Mutating a nanobody against a Stenotrophomonas AraC/XylS-type protein

The target, an HTH araC/xylS-type domain-containing protein from Stenotrophomonas: MRRAIDYIEQHLYEPVCVEQLAAAACMSRFHFARTFRAHTGLSPMEYLRQRRIEQARHLLREGGRKVCQVASDLCFFDQSHFVRSFRRATGCTPARYAAAARAA

The starting nanobody, numbered sequentially along the chain: QVQLQESGGGLVQAGGSLRLSCAASGYSPSDYDMGWYRQAPGKEREFVAAIYEGDRLYYADSVKGRFTISRDNAKNTVYLQMNSLKPEDTAVYYCAASDSSGGMMSYWGQGTQVTVSS

Predicted structure:
Amino acid sequence: MRRAIDYIEQHLYEPVCVEQLAAAACMSRFHFARTFRAHTGLSPMEYLRQRRIEQARHLLREGGRKVCQVASDLCFFDQSHFVRSFRRATGCTPARYAAAARAA
Amino acid sequence: QVQLQESGGGLVQAGGSLRLSCAASGYSPSDYDMGWYRQAPGKEREFVAAIYEGDRLYYADSVKGRFTISRDNAKNTVYLQMNSLKPEDTAVYYCAASDSSGGMMSYWGQGTQVTVSS
Repeated sequence: MRRAIDYIEQHLYEPVCVEQLAAAACMSRFHFARTFRAHTGLSPMEYLRQRRIEQARHLLREGGRKVCQVASDLCFFDQSHFVRSFRRATGCTPARYAAAARAA
Repeated sequence: QVQLQESGGGLVQAGGSLRLSCAASGYSPSDYDMGWYRQAPGKEREFVAAIYEGDRLYYADSVKGRFTISRDNAKNTVYLQMNSLKPEDTAVYYCAASDSSGGMMSYWGQGTQVTVSS
């Protein structure tokens, strides 16, 4: 379990699949997905998405990157998926979040 | 284990056409969003096109009207028809796939080189 979480933290900027996480935990894909949800309350991909959105907040606070580049760096398929995920998690769009961080 | 294999790249004159193919093997039927990205030397990776559930299509503005993405679901294969090629289209083209509806890349191919000469 902790090995899978460590793998996620070390690979936020690279494509990640459930098979890699299960292998890190030394479990089958099905057993891993059940155990991960029991331990964290989230599916492995939901957990990964949450961690990537947290990293996106840091990158947007720092400035200097376009929203599309942050989405690409964190391996979102396109900017639209990133914006939707970011808004769902934070309550505002990445652009608004970055603007608010600079105004503070 | 999911594997993505691109093919169809090569050298072409400006104004020409190429068709890229990406065959997926070992891919889970429950996660079936696929797309194309490209990266030129010294530049950032750029989204090109994607095909989502229900054959919903999305294109980068730079390729709209020139490129067409399509797929054969029975073979888990995605195609990128590239017409009216420009030197600016020169890049390594990568196929990518998601294993979830969450909109994140889970699998990534080795890439195929496309070179457009003037």

All structures and binding outcomes here were computed, not measured.

Round 1 tried M105I in the binder's CDR3. Met105 had packed against the target's Pro15, Cys75 and Phe77, with a backbone hydrogen bond to Cys75. The variant was predicted to perform better than the starting design. Ile105 kept the hydrogen bond and the Phe77 packing, and its β-branched side chain may have steadied the backbone in that pairing. It became the running best.

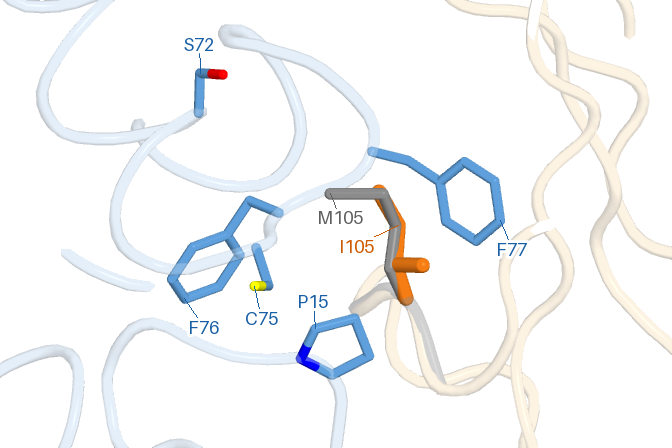
M105I near target Pro15, Cys75 and Phe77, with the old side chain gray, the new one orange and target residues blue. Here and below, any dashes link polar atoms that lie close in one sampled model; the text follows the consensus of the predictions, so the two can differ.

Round 2 combined A50I+M104W+Y107R. Ala50 in CDR2 had grazed target Phe77. In CDR3, Met104 had lain against target Met45, Leu48, Arg49, Arg52 and Phe76, and Tyr107 against Cys17. The modelled complex appeared far less stable than the running best. No reliable pose emerged. Rigid tryptophan may not have fitted where flexible methionine did, though the other mutations could have been responsible.

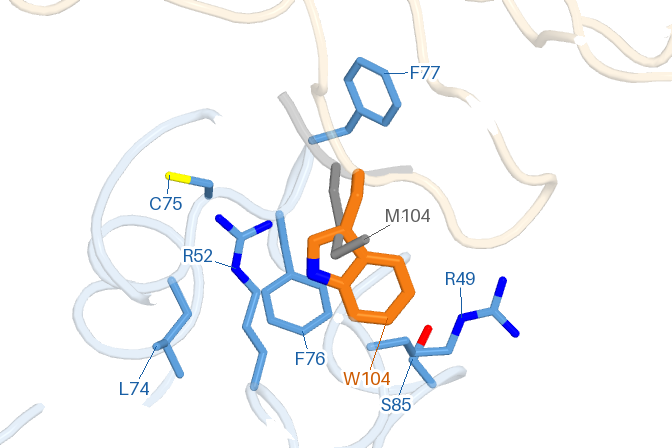
M104W near target Arg49, Arg52 and Phe76.

Round 3 made Y52K+M104Q+S106M. Tyr52 in CDR2 had packed on target Phe77 and His81 and hydrogen-bonded to Asp78. Met104 had occupied the patch around target Leu48, while Ser106 had touched Cys17 and bonded to the Val16 backbone. The predicted grip loosened. Lys52 formed a salt bridge with Asp78 but lost His81, Gln104 bonded to Arg52 but lost Leu48, and Met106 traded its hydrogen bond for packing on Val16 and Met45. The new contacts apparently did not repay the losses.

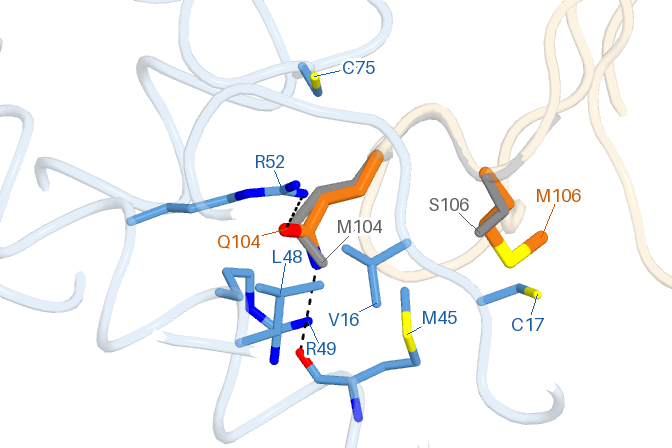
M104Q and S106M near target Val16, Cys17, Met45, Leu48 and Arg52.

Round 4 put S98Y+M104Y+I105F into CDR3. Ser98 and Ile105 had both touched target Phe77, and Met104 had reached Leu48 and Phe76. With these adopted, the binder was predicted to bind far more loosely. It had no dependable pose, perhaps because three new rings crowded a closely fitted loop.

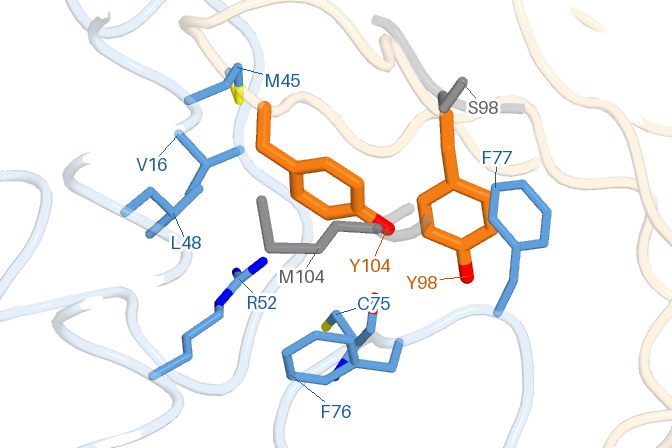
M104Y and S98Y overlaid on the earlier design's pose, near target Leu48, Phe76 and Phe77.

Round 5 tested D33Y+G35S+Y58F. Asp33 and Gly35 in CDR1 had only brushed target Phe77, as Tyr58 in CDR2 had Asp78 and Ser80. The variant was expected to bind worse than the running best. Its placement was uncertain, leaving no contacts to explain the result, although light contact need not mean room for a larger residue.

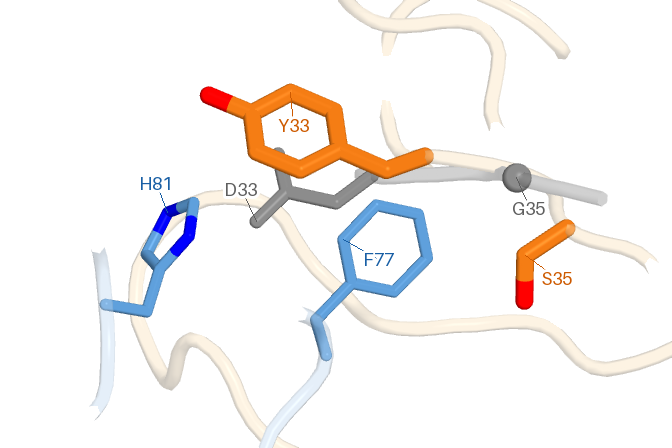
D33Y and G35S near target Phe77 and His81.

Round 6 changed one residue, S98K, where serine had rested on target Phe77. The mutation was predicted to be unfavorable for binding. Lys98 kept Phe77 and reached His81, but elsewhere the binder's Phe47, Ala96 and Asp99 lost packing, and its Glu44 approached the like-charged target Asp73. The longer side chain may have shifted the binder at a cost that other new contacts did not cover.

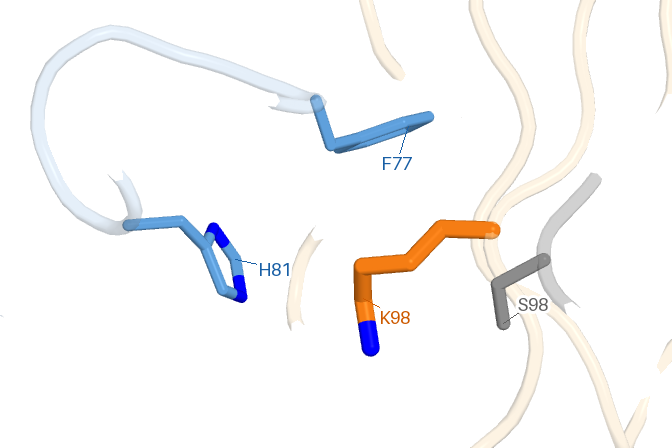
S98K near target Phe77 and His81.

Round 7 tried S98D+I105P+S106R. Ser98 had touched target Phe77, while Ile105 and Ser106 had hydrogen-bonded to the backbones of Cys75 and Val16, respectively. The variant was predicted to perform far worse than the running best, and no credible pose was found. Proline lacks an amide hydrogen and restricts the backbone, so it plausibly disrupted the Cys75 pairing.

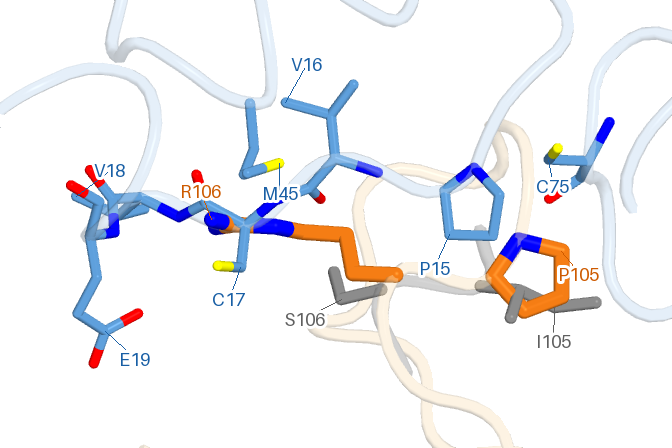
I105P and S106R overlaid on the earlier design's pose, near target Val16, Cys17 and Cys75.

Round 8 introduced G35R+S98D+G103L. All three original residues had sat by target Phe77, with Gly103 bonded to it backbone to backbone. The computed complex appeared far less stable. Its pose was unresolved. Replacing two glycines with large side chains could have obstructed the approach to Phe77.

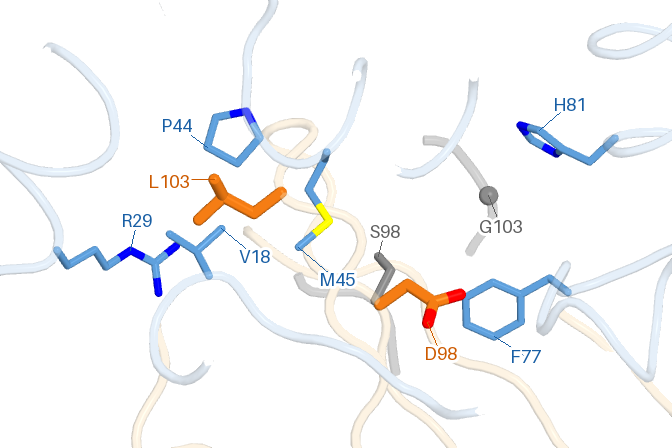
G103L and S98D overlaid on the earlier design's pose, near target Met45, Phe77 and His81.

Round 9 altered the binder by G35R+G102F+I105Y. Gly35 had skimmed target Phe77, Gly102 in CDR3 had skimmed Arg49 and His81, and Ile105 had held Cys75 and Phe77. The predicted grip weakened greatly, with no trustworthy pose. Excess bulk was again a possible cause, though it could not be traced to one position.

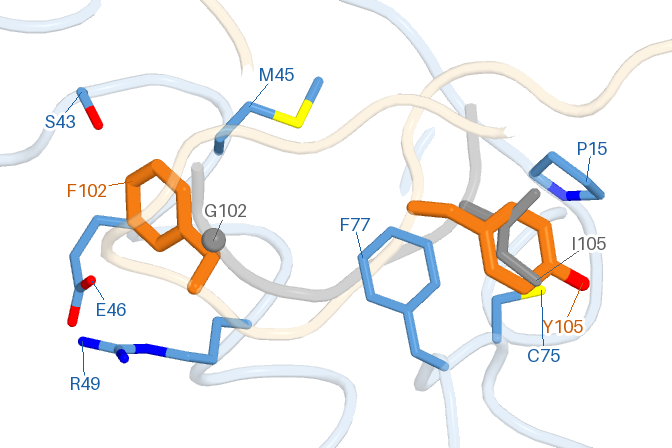
I105Y and G102F near target Pro15, Arg49, Cys75 and Phe77.

Round 10 made Y58D+S98D+S106T. Tyr58 had lain at the edge of target Asp78, Ser98 on Phe77, and Ser106 against Val16 and Cys17. The modelled binder bound about as before, so the running best stayed. Asp58 sat near the like-charged Asp78, Asp98 still packed on Phe77, and Thr106 kept Cys17 but lost the Val16 bond. A new hydrogen bond from framework Arg45 to target Ser72 may have compensated. S98D was evidently tolerable here, so it was probably not the sole problem in rounds 7 and 8.

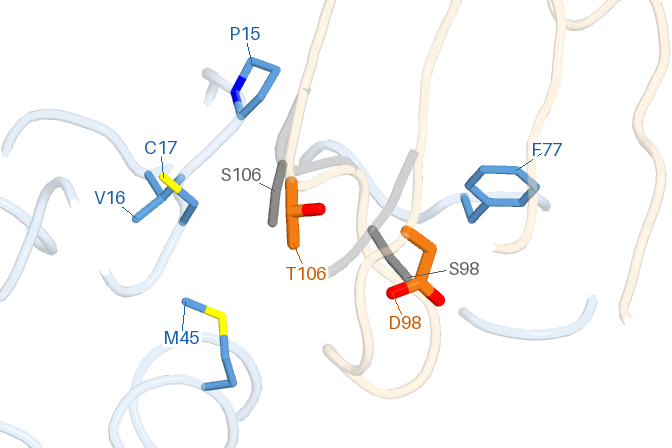
S106T and S98D near target Val16, Cys17 and Phe77.

Round 11 tested D55G at a CDR2 position that had made no lasting target contact. The variant was predicted to bind like the running best and was not kept. Gly55 made no steady contact either, and despite some reshuffled packing elsewhere, this side chain seemed dispensable.

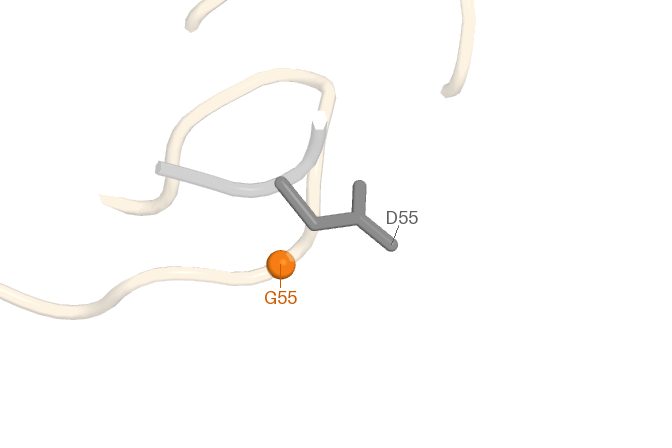
D55G, with no target residue close enough to draw.

Round 12 combined G35S+Y58F+S106A. Gly35 had been in slight contact with target Phe77, and Tyr58 with Asp78 and Ser80, while Ser106 had bonded to Val16. The set was computed to be strongly unfavorable for binding. No firm pose emerged. It shared G35S+Y58F with round 5, casting suspicion on that pair without separating the two.

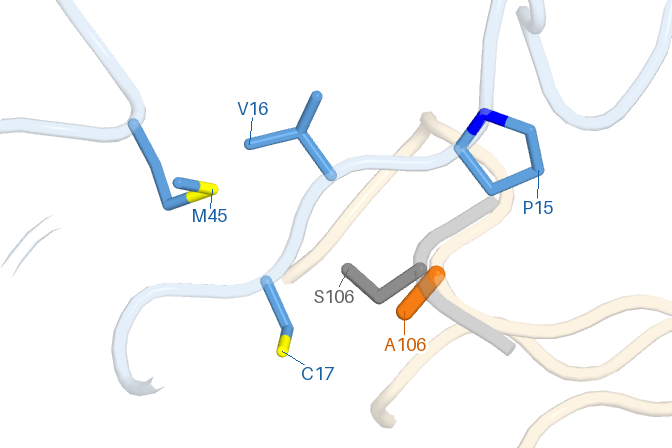
S106A near target Val16 and Cys17.

Round 13 tried M34R+G35E+S101I. Met34 and Gly35 in CDR1 had grazed target Phe77, and Ser101 in CDR3 had grazed His81. Predicted performance was far below the running best, with no convincing pose. Position 34 usually points into a nanobody's core, so two adjacent new charges may have disturbed both the fold and the surface facing Phe77.

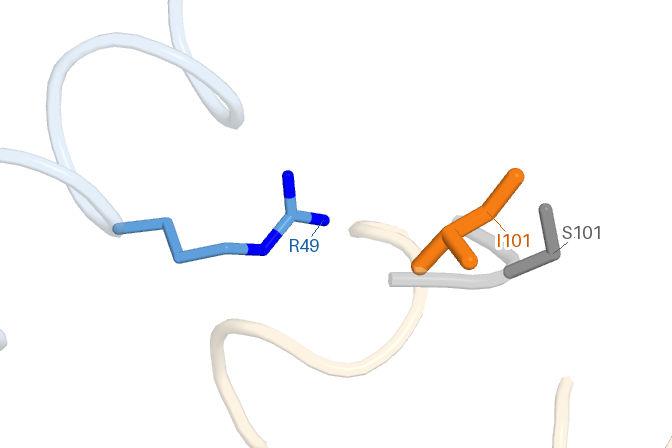
S101I overlaid on the earlier design's pose, near target Arg49.

Round 14 made G103H+M104W+I105M, the last restoring the starting residue. Gly103 and Ile105 had paired with the backbones of target Phe77 and Cys75, flanking Met104 in its patch. The predicted complex appeared far less stable and could not be placed reliably. Since methionine at 105 had been compatible with a pose at the start, the two new rings were the likelier cause.

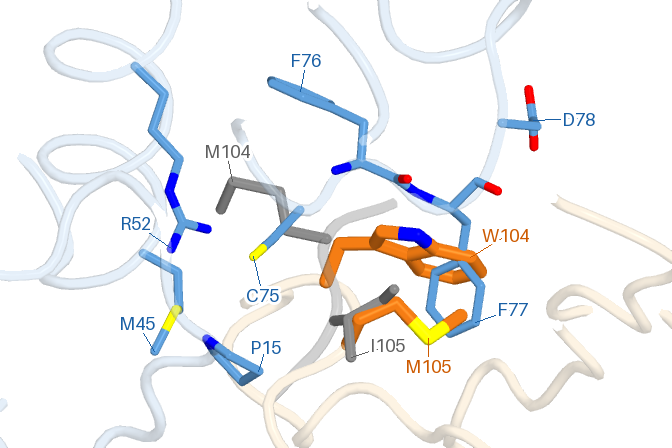
M104W and I105M overlaid on the earlier design's pose, near target Arg52, Cys75, Phe76 and Phe77.

Round 15 introduced S98K+G103D+S106G. Ser98 had packed on target Phe77, Gly103 had bonded to its backbone, and Ser106 had engaged Val16 and Cys17. The predicted grip tightened, giving a new running best. Asp103 kept the backbone bond and added a salt bridge with Arg49, a hydrogen bond to Ser85 and packing on Phe76 and His81. Lys98 reached His81, while Gly106 gave up the Val16 bond. Since S98K alone had fared worse, a short acid meeting Arg49 was the most plausible source of the gain, though G103D was never tested alone.

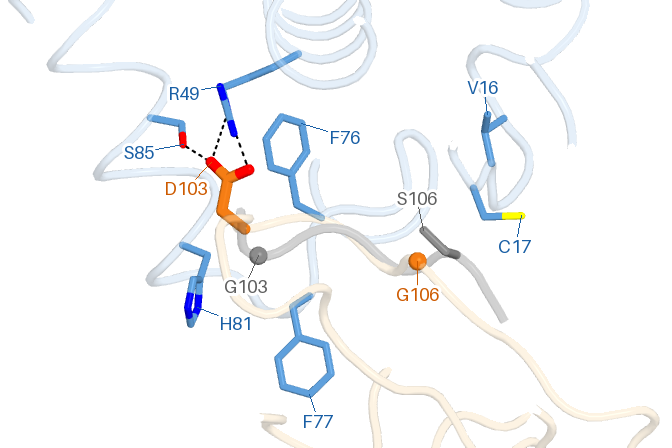
G103D and S106G near target Val16, Cys17, Arg49, His81 and Ser85.

Round 16 changed CDR2 with G54D+D55G+Y58N. Gly54 and Asp55 had had no steady target contact, and Tyr58 had only brushed Asp78. The binder was predicted to bind more tightly, and all three mutations were carried forward. Positions 54 and 55 still made no steady contact, but Asn58 hydrogen-bonded to Asp78. A neutral amide can donate to that carboxylate without the repulsion an aspartate would face. This probably helped, although a change in loop shape may also have contributed.

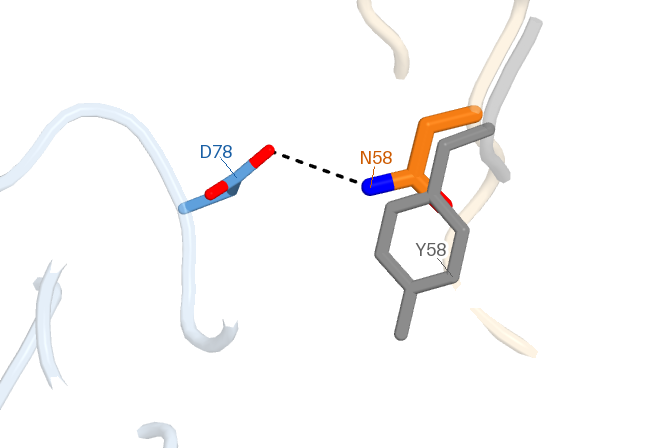
Y58N near target Asp78.

Round 17 tried E53R+G102S+G106S. Glu53 in CDR2 had made no persistent target contact, Gly102 had skimmed target His81, and Gly106 had skimmed Val16 and Cys17. The variant was expected to bind worse than the running best. Arg53 found no partner, both serines made only glancing contact, and Ser106 did not recover its Val16 bond. These contacts did not explain the decline.

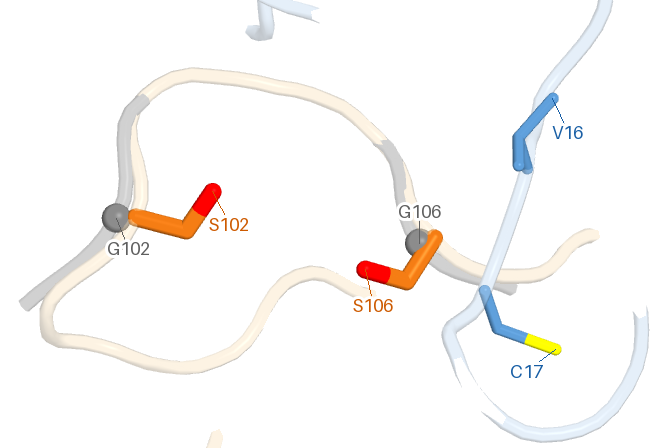
G106S and G102S near target Val16 and Cys17.

The best design overall came from round 16 and carried G54D+D55G+Y58N+S98K+G103D+M105I+S106G. It was predicted to bind far better than the start, with a confidently modelled interface.

Its sequence: QVQLQESGGGLVQAGGSLRLSCAASGYSPSDYDMGWYRQAPGKEREFVAAIYEDGRLNYADSVKGRFTISRDNAKNTVYLQMNSLKPEDTAVYYCAAKDSSGDMIGYWGQGTQVTVSS

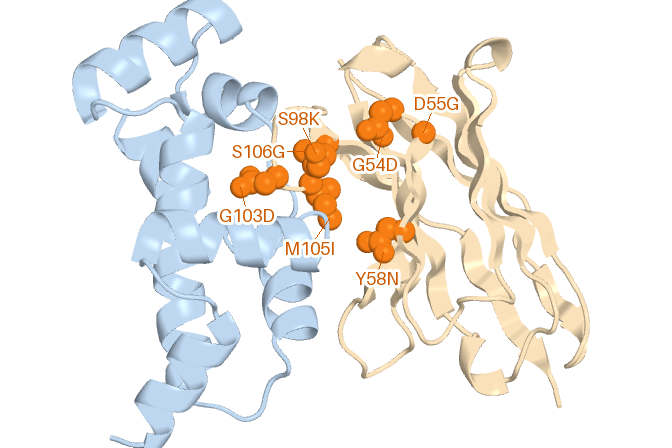
The final complex, with the target pale blue, the binder pale orange and side chains that differ from the start as orange spheres.

The predictions favored a binder that surrounded target Phe77, here with Asp33, Tyr37, Ala50, Tyr52, Lys98 and Ile105, while CDR3 positions 103 and 105 paired with the backbones of Phe77 and Cys75. They favored a short acid at 103 facing Arg49, flexible hydrophobic methionine at 104 against Leu48 and Phe76, and isoleucine at 105, the only gain isolated by a single mutation. Target Asp78 was best served by neutral hydrogen-bond donors, the binder's Tyr52 and Asn58. At the edges, binder Tyr107 and Trp108 covered target Cys17 and Pro15, and framework Glu44 and Arg45 bonded to the stretch from Gln69 to Asp73.

The predictions disfavored rings at binder positions 102 to 105, proline at 105 and any tested replacement of Gly35, though all of that evidence came from combined mutations. Lys98 was favored only alongside Asp103 and Gly106. Overall, the models preferred compact side chains matched to a specific target partner over added bulk around Phe77.